The target is YigI, a bacterial thioesterase that hydrolyzes medium- and long-chain acyl-CoA. The site addressed here is a stretch of strands and loops where exposed nonpolar side chains lie among charged ones. The binder is a helical miniprotein of 88 residues. All structures are computer models, and every effect on binding is a prediction drawn from them, not a measurement.

Target sequence: MNHSRCNAVERAMHSFHPQTPDWEPRVRASFARQGLMQALHAVIEHLKPGEVAITMPADPTYSQQHGYIHGGAIASILDSACGYAALTLMPVGREVLTVEFKVNFLSPARGQRFLAVGRVVRAGKTVTVCAGEAFTVDGDRRVPIALMQATMMAVPEMPERAAH

Starting binder sequence: GRPVDEEFLRIFVRAFSKKYESIAPESLSEFADVFAESLFDFVGDEVIEDPENAAEARALLRAFAADESGDREERLYERALAWAREHS

This is the structural model for those sequences.
Amino acid sequence: MNHSRCNAVERAMHSFHPQTPDWEPRVRASFARQGLMQALHAVIEHLKPGEVAITMPADPTYSQQHGYIHGGAIASILDSACGYAALTLMPVGREVLTVEFKVNFLSPARGQRFLAVGRVVRAGKTVTVCAGEAFTVDGDRRVPIALMQATMMAVPEMPERAAH
Amino acid sequence: GRPVDEEFLRIFVRAFSKKYESIAPESLSEFADVFAESLFDFVGDEVIEDPENAAEARALLRAFAADESGDREERLYERALAWAREHS
Repeated sequence: MNHSRCNAVERAMHSFHPQTPDWEPRVRASFARQGLMQALHAVIEHLKPGEVAITMPADPTYSQQHGYIHGGAIASILDSACGYAALTLMPVGREVLTVEFKVNFLSPARGQRFLAVGRVVRAGKTVTVCAGEAFTVDGDRRVPIALMQATMMAVPEMPERAAH
Repeated sequence: GRPVDEEFLRIFVRAFSKKYESIAPESLSEFADVFAESLFDFVGDEVIEDPENAAEARALLRAFAADESGDREERLYERALAWAREHS
């Protein structure tokens, strides 16, 4: 019985519903404006209600002193993946703020391409808990390099000047 | 009543405790309203119908705000848990 696959009940329990029809353009516009994601050359790999995947390439500008990708860069794409996963489920007029996260680095960030997947674990009216996993991507293979648990809070959108 | 999700309630209380440190004092009333509305996530839908329940929930945050001790977050959690258990 489906020992190697997610069972249908678990998939159905992670079937989240956005509160607004414009959830996807909203996330993409916010991502496009985030200067740190631009600096990391990060792109959204996939986006669905309650789940966001972000990739970034290796680059010397965010390597650490021994040549591996800096843990801060990995944590940054994990934080963004979790935050945008939460944002997919928030009503209009709200922004996401990270309250805190914990990251555990499982192995050095070696390779040429990295992936962060953020998933909503539980969404409340104001507080959302997310889980994140980061990988080095090598062809069809994903090597786990970090785990994150993050707490997100829905806050009112900033005035017109900040929202653009 | 159904059991209260204590792990998520602790995360919830911690999030509000941390956010409190960045709000302006004049925003406390609105912040307490948001806390109360969000605390209903831990109880049944019928609990929302009684305005006394919302008043009690707001009072938990106001007591937290007035508490100058180093353990006020833990006390907020304990009181929120007791409140949720009473209404679940």

At the start, binder helix 1 lays F8, I11, F12, A15 and F16 across a target surface that includes V99, V127, V129 and M153. Salt bridges join binder D5 to target R122, and binder R14 and K18 to target E100. Helix 2 meets the target loop from G124 to T126.

Throughout, residues numbered 94 or higher are the target's, and the rest are the binder's. Each variant is built on and compared with the baseline, the best design up to that point.

## Histidine at position 16

Mutating F to H at position 16 is predicted to be strongly deleterious. F16, on helix 1, rests against target T126, V127 and M153, whereas the histidine variant cannot be placed reliably on the target. A smaller, more polar ring probably suits this largely nonpolar patch poorly. The starting design remains the baseline.

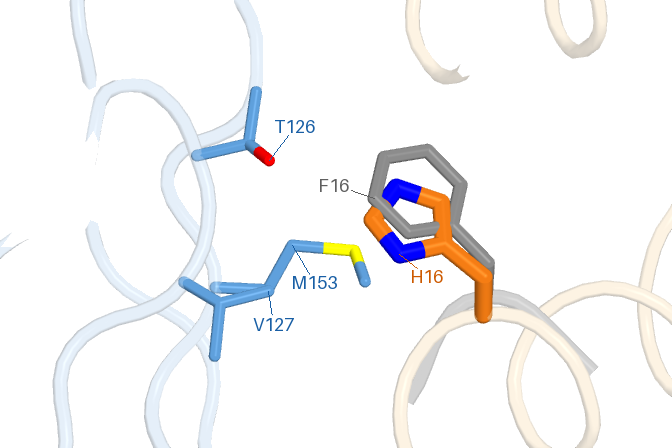
F to H at position 16, with the old side chain in gray, the new one in orange, and target T126, V127 and M153 in blue. These views use one predicted model apiece and draw its polar contacts as dashes; only those that persist from model to model count as bonds in the text.

## Tyrosine at position 41

With D to Y at position 41, predicted binding is much weaker. D41, on helix 2, lies against target G124 and hydrogen-bonds to the backbone of K125. The variant has no dependable modelled arrangement, but a bulky ring seems unlikely to reproduce a short carboxylate's close approach to the backbone. D41 stays.

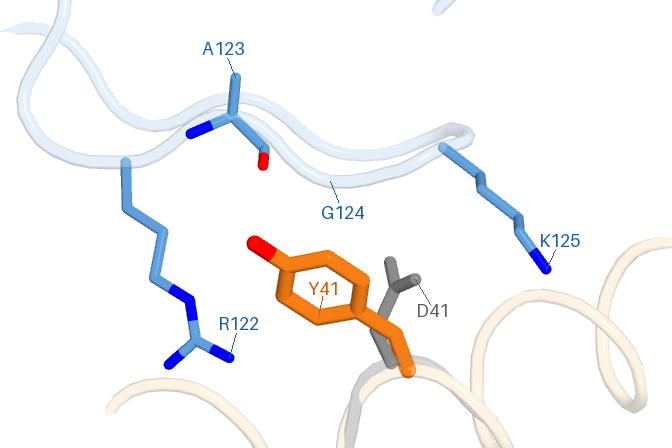
D to Y at position 41, overlaid on the baseline pose, beside target R122, A123, G124 and K125.

## Valine at position 15

A to V at position 15 is predicted to destabilize the complex. The methyl group of A15 sits against target V99 and V127, and with valine the binder's placement becomes uncertain. Helix 1 may pass too close to the strands to admit a branched side chain. Alanine is retained.

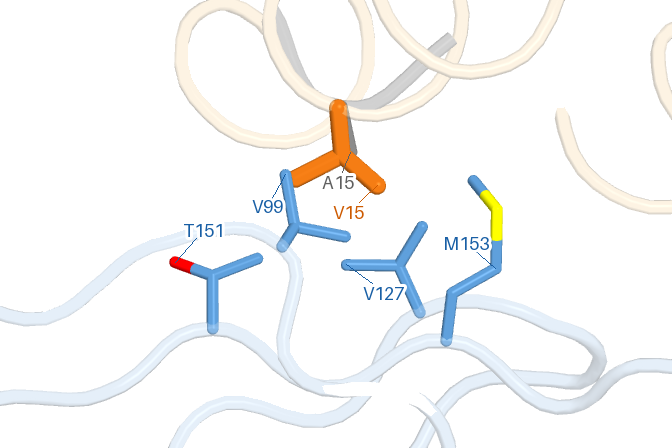
A to V at position 15, superimposed on the baseline pose, with target V99, V127, T151 and M153.

## Threonine at position 12

The variant with F to T at position 12 is predicted to bind much better. Either side chain touches target V127 from helix 1, but with threonine the binder shifts. On helix 2, E30 and V34 now reach target P156, and E37 forms a salt bridge with R94. In exchange, I11 leaves T151, F16 leaves T126, and S38 loses its hydrogen bond to T126.

The benefit seems to come from this repositioning, which the bulky ring may have obstructed. T12 enters the baseline.

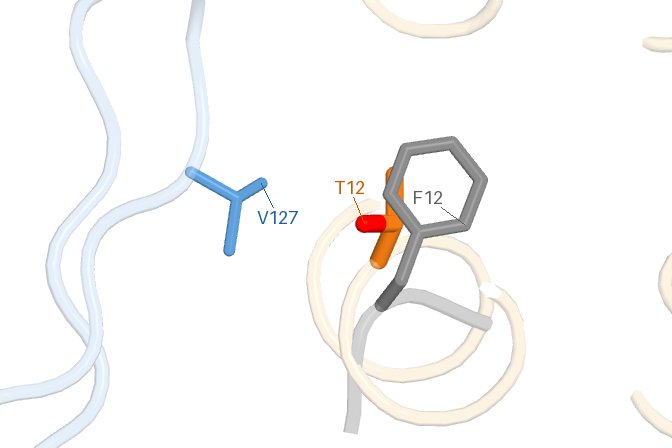
F to T at position 12, next to target V127.

## Leucine at position 34

V to L at position 34 is predicted to be beneficial. This helix 2 residue touches target T126 and P156 both before and after, while T12 loses its contact with V127. The contacts alone do not explain the gain, though the longer leucine may fill the space more snugly. L34 is carried forward.

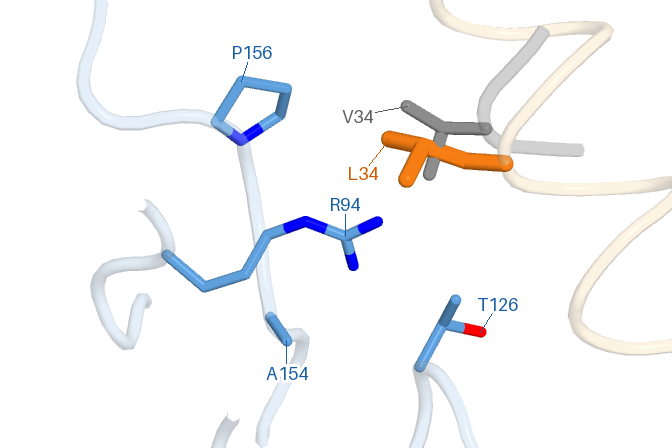
V to L at position 34, among target R94, T126, A154 and P156.

## Histidine at position 8

Changing F to H at position 8 is predicted to be highly damaging. In the baseline, F8 of helix 1 spans target R122, G124 and V127, and histidine keeps only R122. Helix 2 is affected too, as E30 and L34 leave P156 and D41 no longer rests against K125. The phenyl ring plausibly helps seat the whole binder, and it is kept.

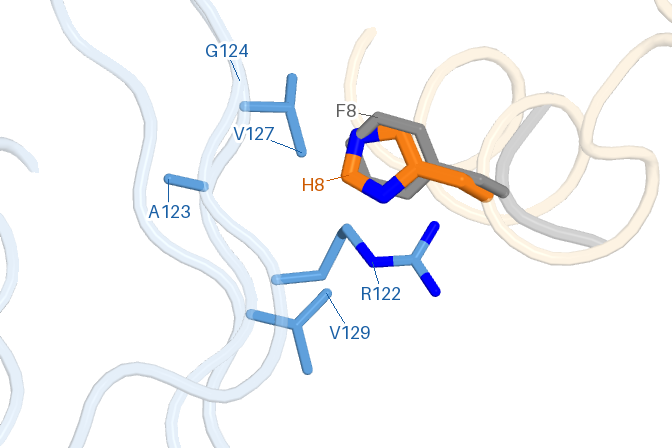
F to H at position 8, facing target R122, G124, V127 and V129.

## Aspartate at position 8

Predicted binding is far weaker with F to D at position 8. Aspartate forms a salt bridge with target R122 but gives up G124 and V127. Although F16 regains T126, packing is lost between K18 and V99, E30 and P156, and E37 and K125. A new charge pair apparently cannot repay the loss of a broad nonpolar surface. The baseline is unchanged.

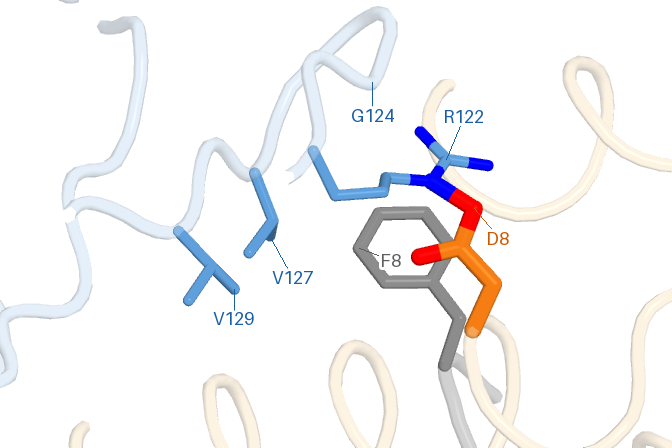
F to D at position 8, with target R122, G124, V127 and V129.

## Arginine at position 18

K to R at position 18 is predicted to be neutral. The lysine, on helix 1, lies against target V99 and E100 and pairs with the latter's charge. Arginine keeps the salt bridge without the packing, which suggests that the exact shape of this cation matters little. The baseline keeps K18.

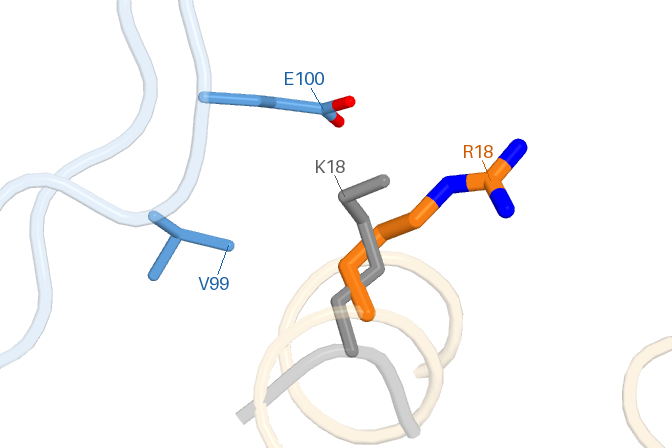
K to R at position 18, beside target V99 and E100.

## Tryptophan at position 30, glycine at position 40

Together, E to W at position 30 and F to G at position 40 are predicted to stabilize the complex. Both lie on helix 2. Where E30 touches only target P156, W30 extends over V155, P156 and R161. Position 40 merely grazes K125 with either residue. Meanwhile, L34 trades P156 for M153 and V155, and D45 on helix 3 gains a salt bridge with K125.

An indole ring is well suited to lying against proline, valine and arginine, so tryptophan is a plausible contributor, but neither mutation is tested alone. Both join the baseline.

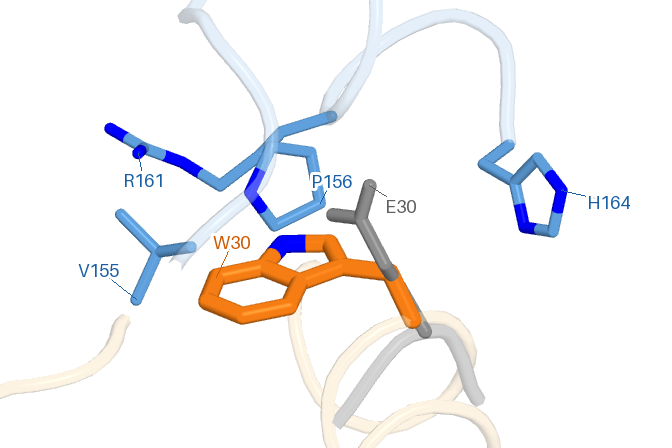
E to W at position 30, with target V155, P156, R161 and H164.

## Alanine at position 48

I to A at position 48 is predicted to be tolerated, with no clear gain or loss. Neither side chain makes lasting contact with the target from this point on helix 3. Nearby D45 settles against target K125, to no evident effect. I48 remains.

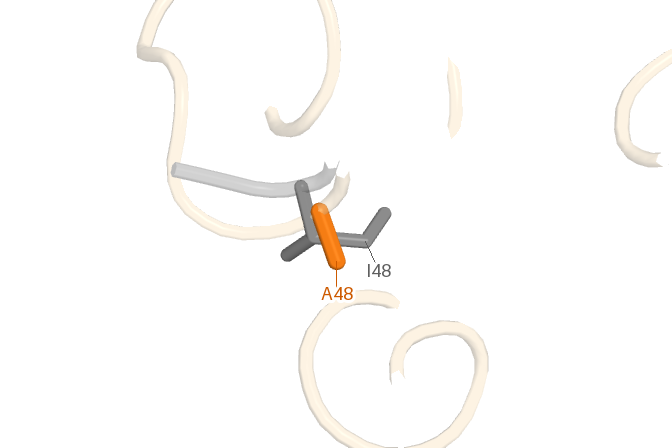
I to A at position 48, with no target residue near enough to be drawn.

## Tryptophan at position 15

The variant carrying A to W at position 15 is predicted to bind far worse. Alanine's fit against target V99 and V127 gives way to a complex with no well-defined geometry. As with valine, crowding is the likely cause, here from a much larger side chain. The mutation is set aside.

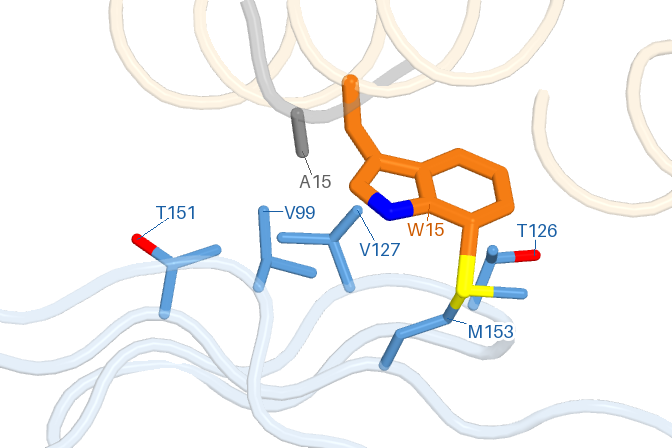
A to W at position 15, among target V99, T126, V127, T151 and M153.

## Glutamine at position 8

F to Q at position 8 is predicted to destabilize the complex severely. In the present baseline, F8 covers target R122 and G124, while glutamine reaches only R122. Glycine leaves the target backbone exposed, and a flat ring probably covers it better than a flexible polar chain can. F8 is retained.

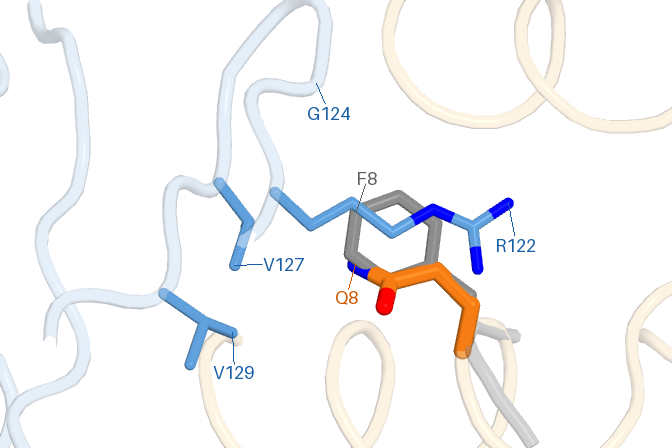
F to Q at position 8, near target R122, G124, V127 and V129.

## Glutamate at position 16, asparagine at position 40

Combining F to E at position 16 with G to N at position 40 is predicted to be strongly deleterious. E16 still touches target M153 and adds a hydrogen bond to T126, but loses phenylalanine's contact with V127. N40 makes fuller contact with K125, and L34 parts from V155.

A charge on the nonpolar patch is a likely cost, in keeping with the histidine variant at position 16, although the two mutations cannot be separated here. Neither is adopted.

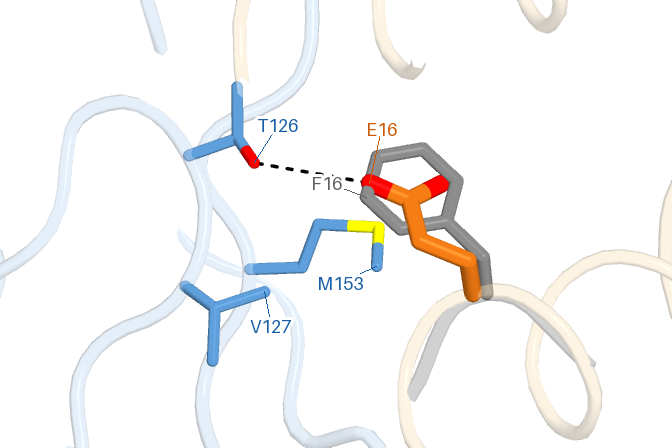
F to E at position 16, against target T126, V127 and M153.

## Arginine at position 31, aspartate at position 34

With F to R at position 31 and L to D at position 34, predicted binding is weaker. On helix 2, F31 only brushes target M153, and R31 finds no consistent partner. D34 exchanges leucine's packing against T126, M153 and V155 for a salt bridge with R94, while E37 loses its own bridge to R94 and its contact with T126. Elsewhere, F16 moves from V127 to T126, K19 reaches V99, and S38 hydrogen-bonds to T126.

The new charge pair may simply replace an existing one at the expense of nonpolar contact, though losing F31 could also disturb the binder's fold. The baseline stands.

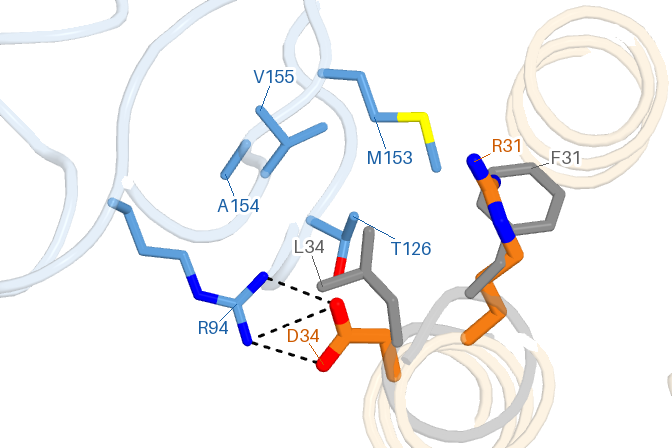
L to D at position 34 and F to R at position 31, with target R94, T126, M153 and V155.

## Glutamate at position 40, serine at position 45

G to E at position 40, paired with D to S at position 45, leaves predicted binding about the same. Serine gives up aspartate's salt bridge to target K125, but E40 lies against that lysine and pairs with it, and E37 also forms a bridge to it. The gains and losses appear to cancel, and the baseline keeps G40 and D45.

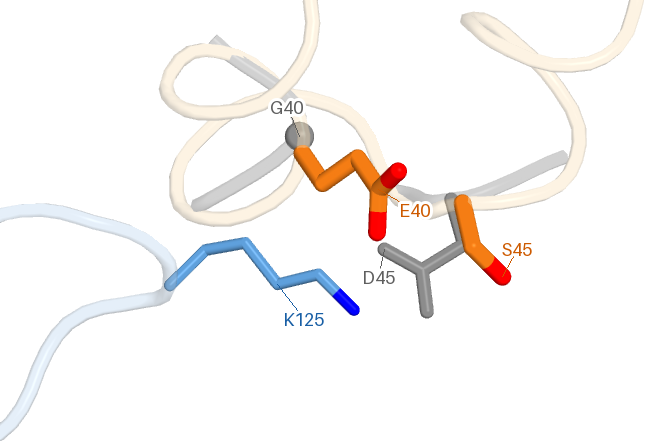
G to E at position 40 and D to S at position 45, around target K125.

## Isoleucine at position 8

F to I at position 8 is predicted to be very damaging. Isoleucine holds target R122 but loses G124, and L34 comes away from M153 and V155. Since isoleucine is also nonpolar, the reach and flatness of phenylalanine seem to matter beyond hydrophobicity alone. F8 stays.

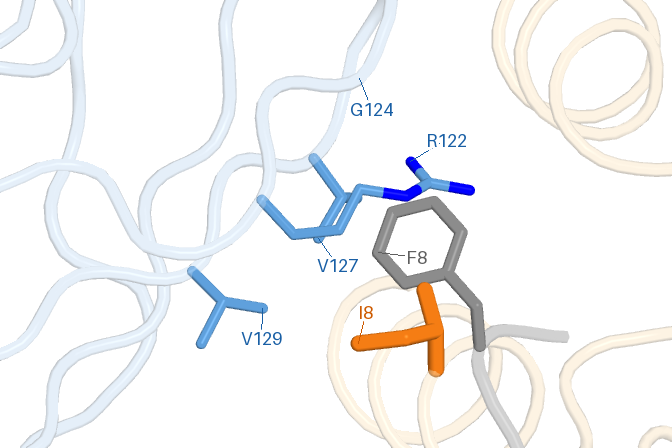
F to I at position 8, beside target R122, G124, V127 and V129.

## Methionine at position 45

D to M at position 45 is predicted to be neutral. The salt bridge with target K125 is replaced by methionine packing against the same lysine. An exposed charge pair is often worth little in water, which may explain the even exchange. The mutation is not carried forward.

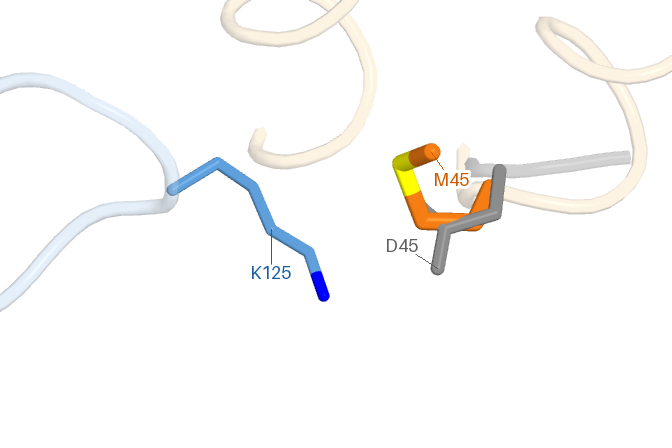
D to M at position 45, next to target K125.

## The resulting design

The best design overall carries F to T at position 12, E to W at position 30, V to L at position 34 and F to G at position 40. Its complex is modelled with confidence, and it is predicted to bind far better than the starting binder.

Final binder sequence: GRPVDEEFLRITVRAFSKKYESIAPESLSWFADLFAESLGDFVGDEVIEDPENAAEARALLRAFAADESGDREERLYERALAWAREHS

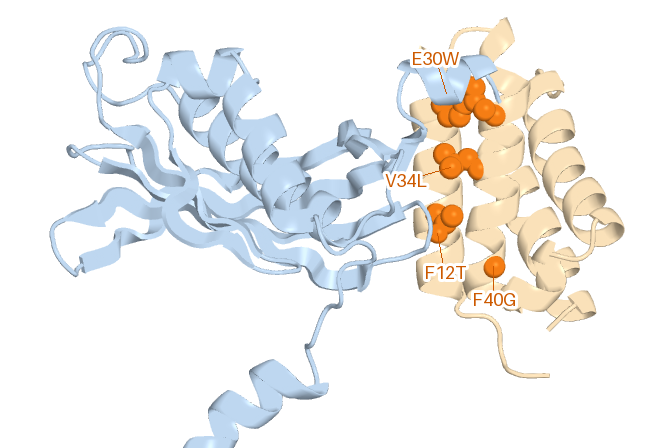
The whole final complex, with the target in pale blue, the binder in pale orange, and the side chains that differ from the start as orange spheres.

## What YigI asks of a binder

On helix 1, the predictions favor closely fitted nonpolar side chains: phenylalanine at position 8 over target R122 and G124, alanine at 15 against V99 and V127, and phenylalanine at 16 against V127 and M153. At position 12 they prefer threonine to phenylalanine, apparently because it lets the binder reseat.

On helix 2, they favor leucine at position 34 against target T126, M153 and V155, and aspartate at 41 for the backbone of K125. Tryptophan at 30, covering V155, P156 and R161, is favored in combination with glycine at 40.

Around this core, the favored models pair acidic binder residues with target R94, R122 and K125, and basic ones with E100. Positions 18 and 45 accept the alternatives tried, as does position 48 outside the interface. The predictions argue against replacing the ring at position 8, adding bulk at 15 or 41, placing polar residues at 16, and trading nonpolar packing for a salt bridge at the core of the interface.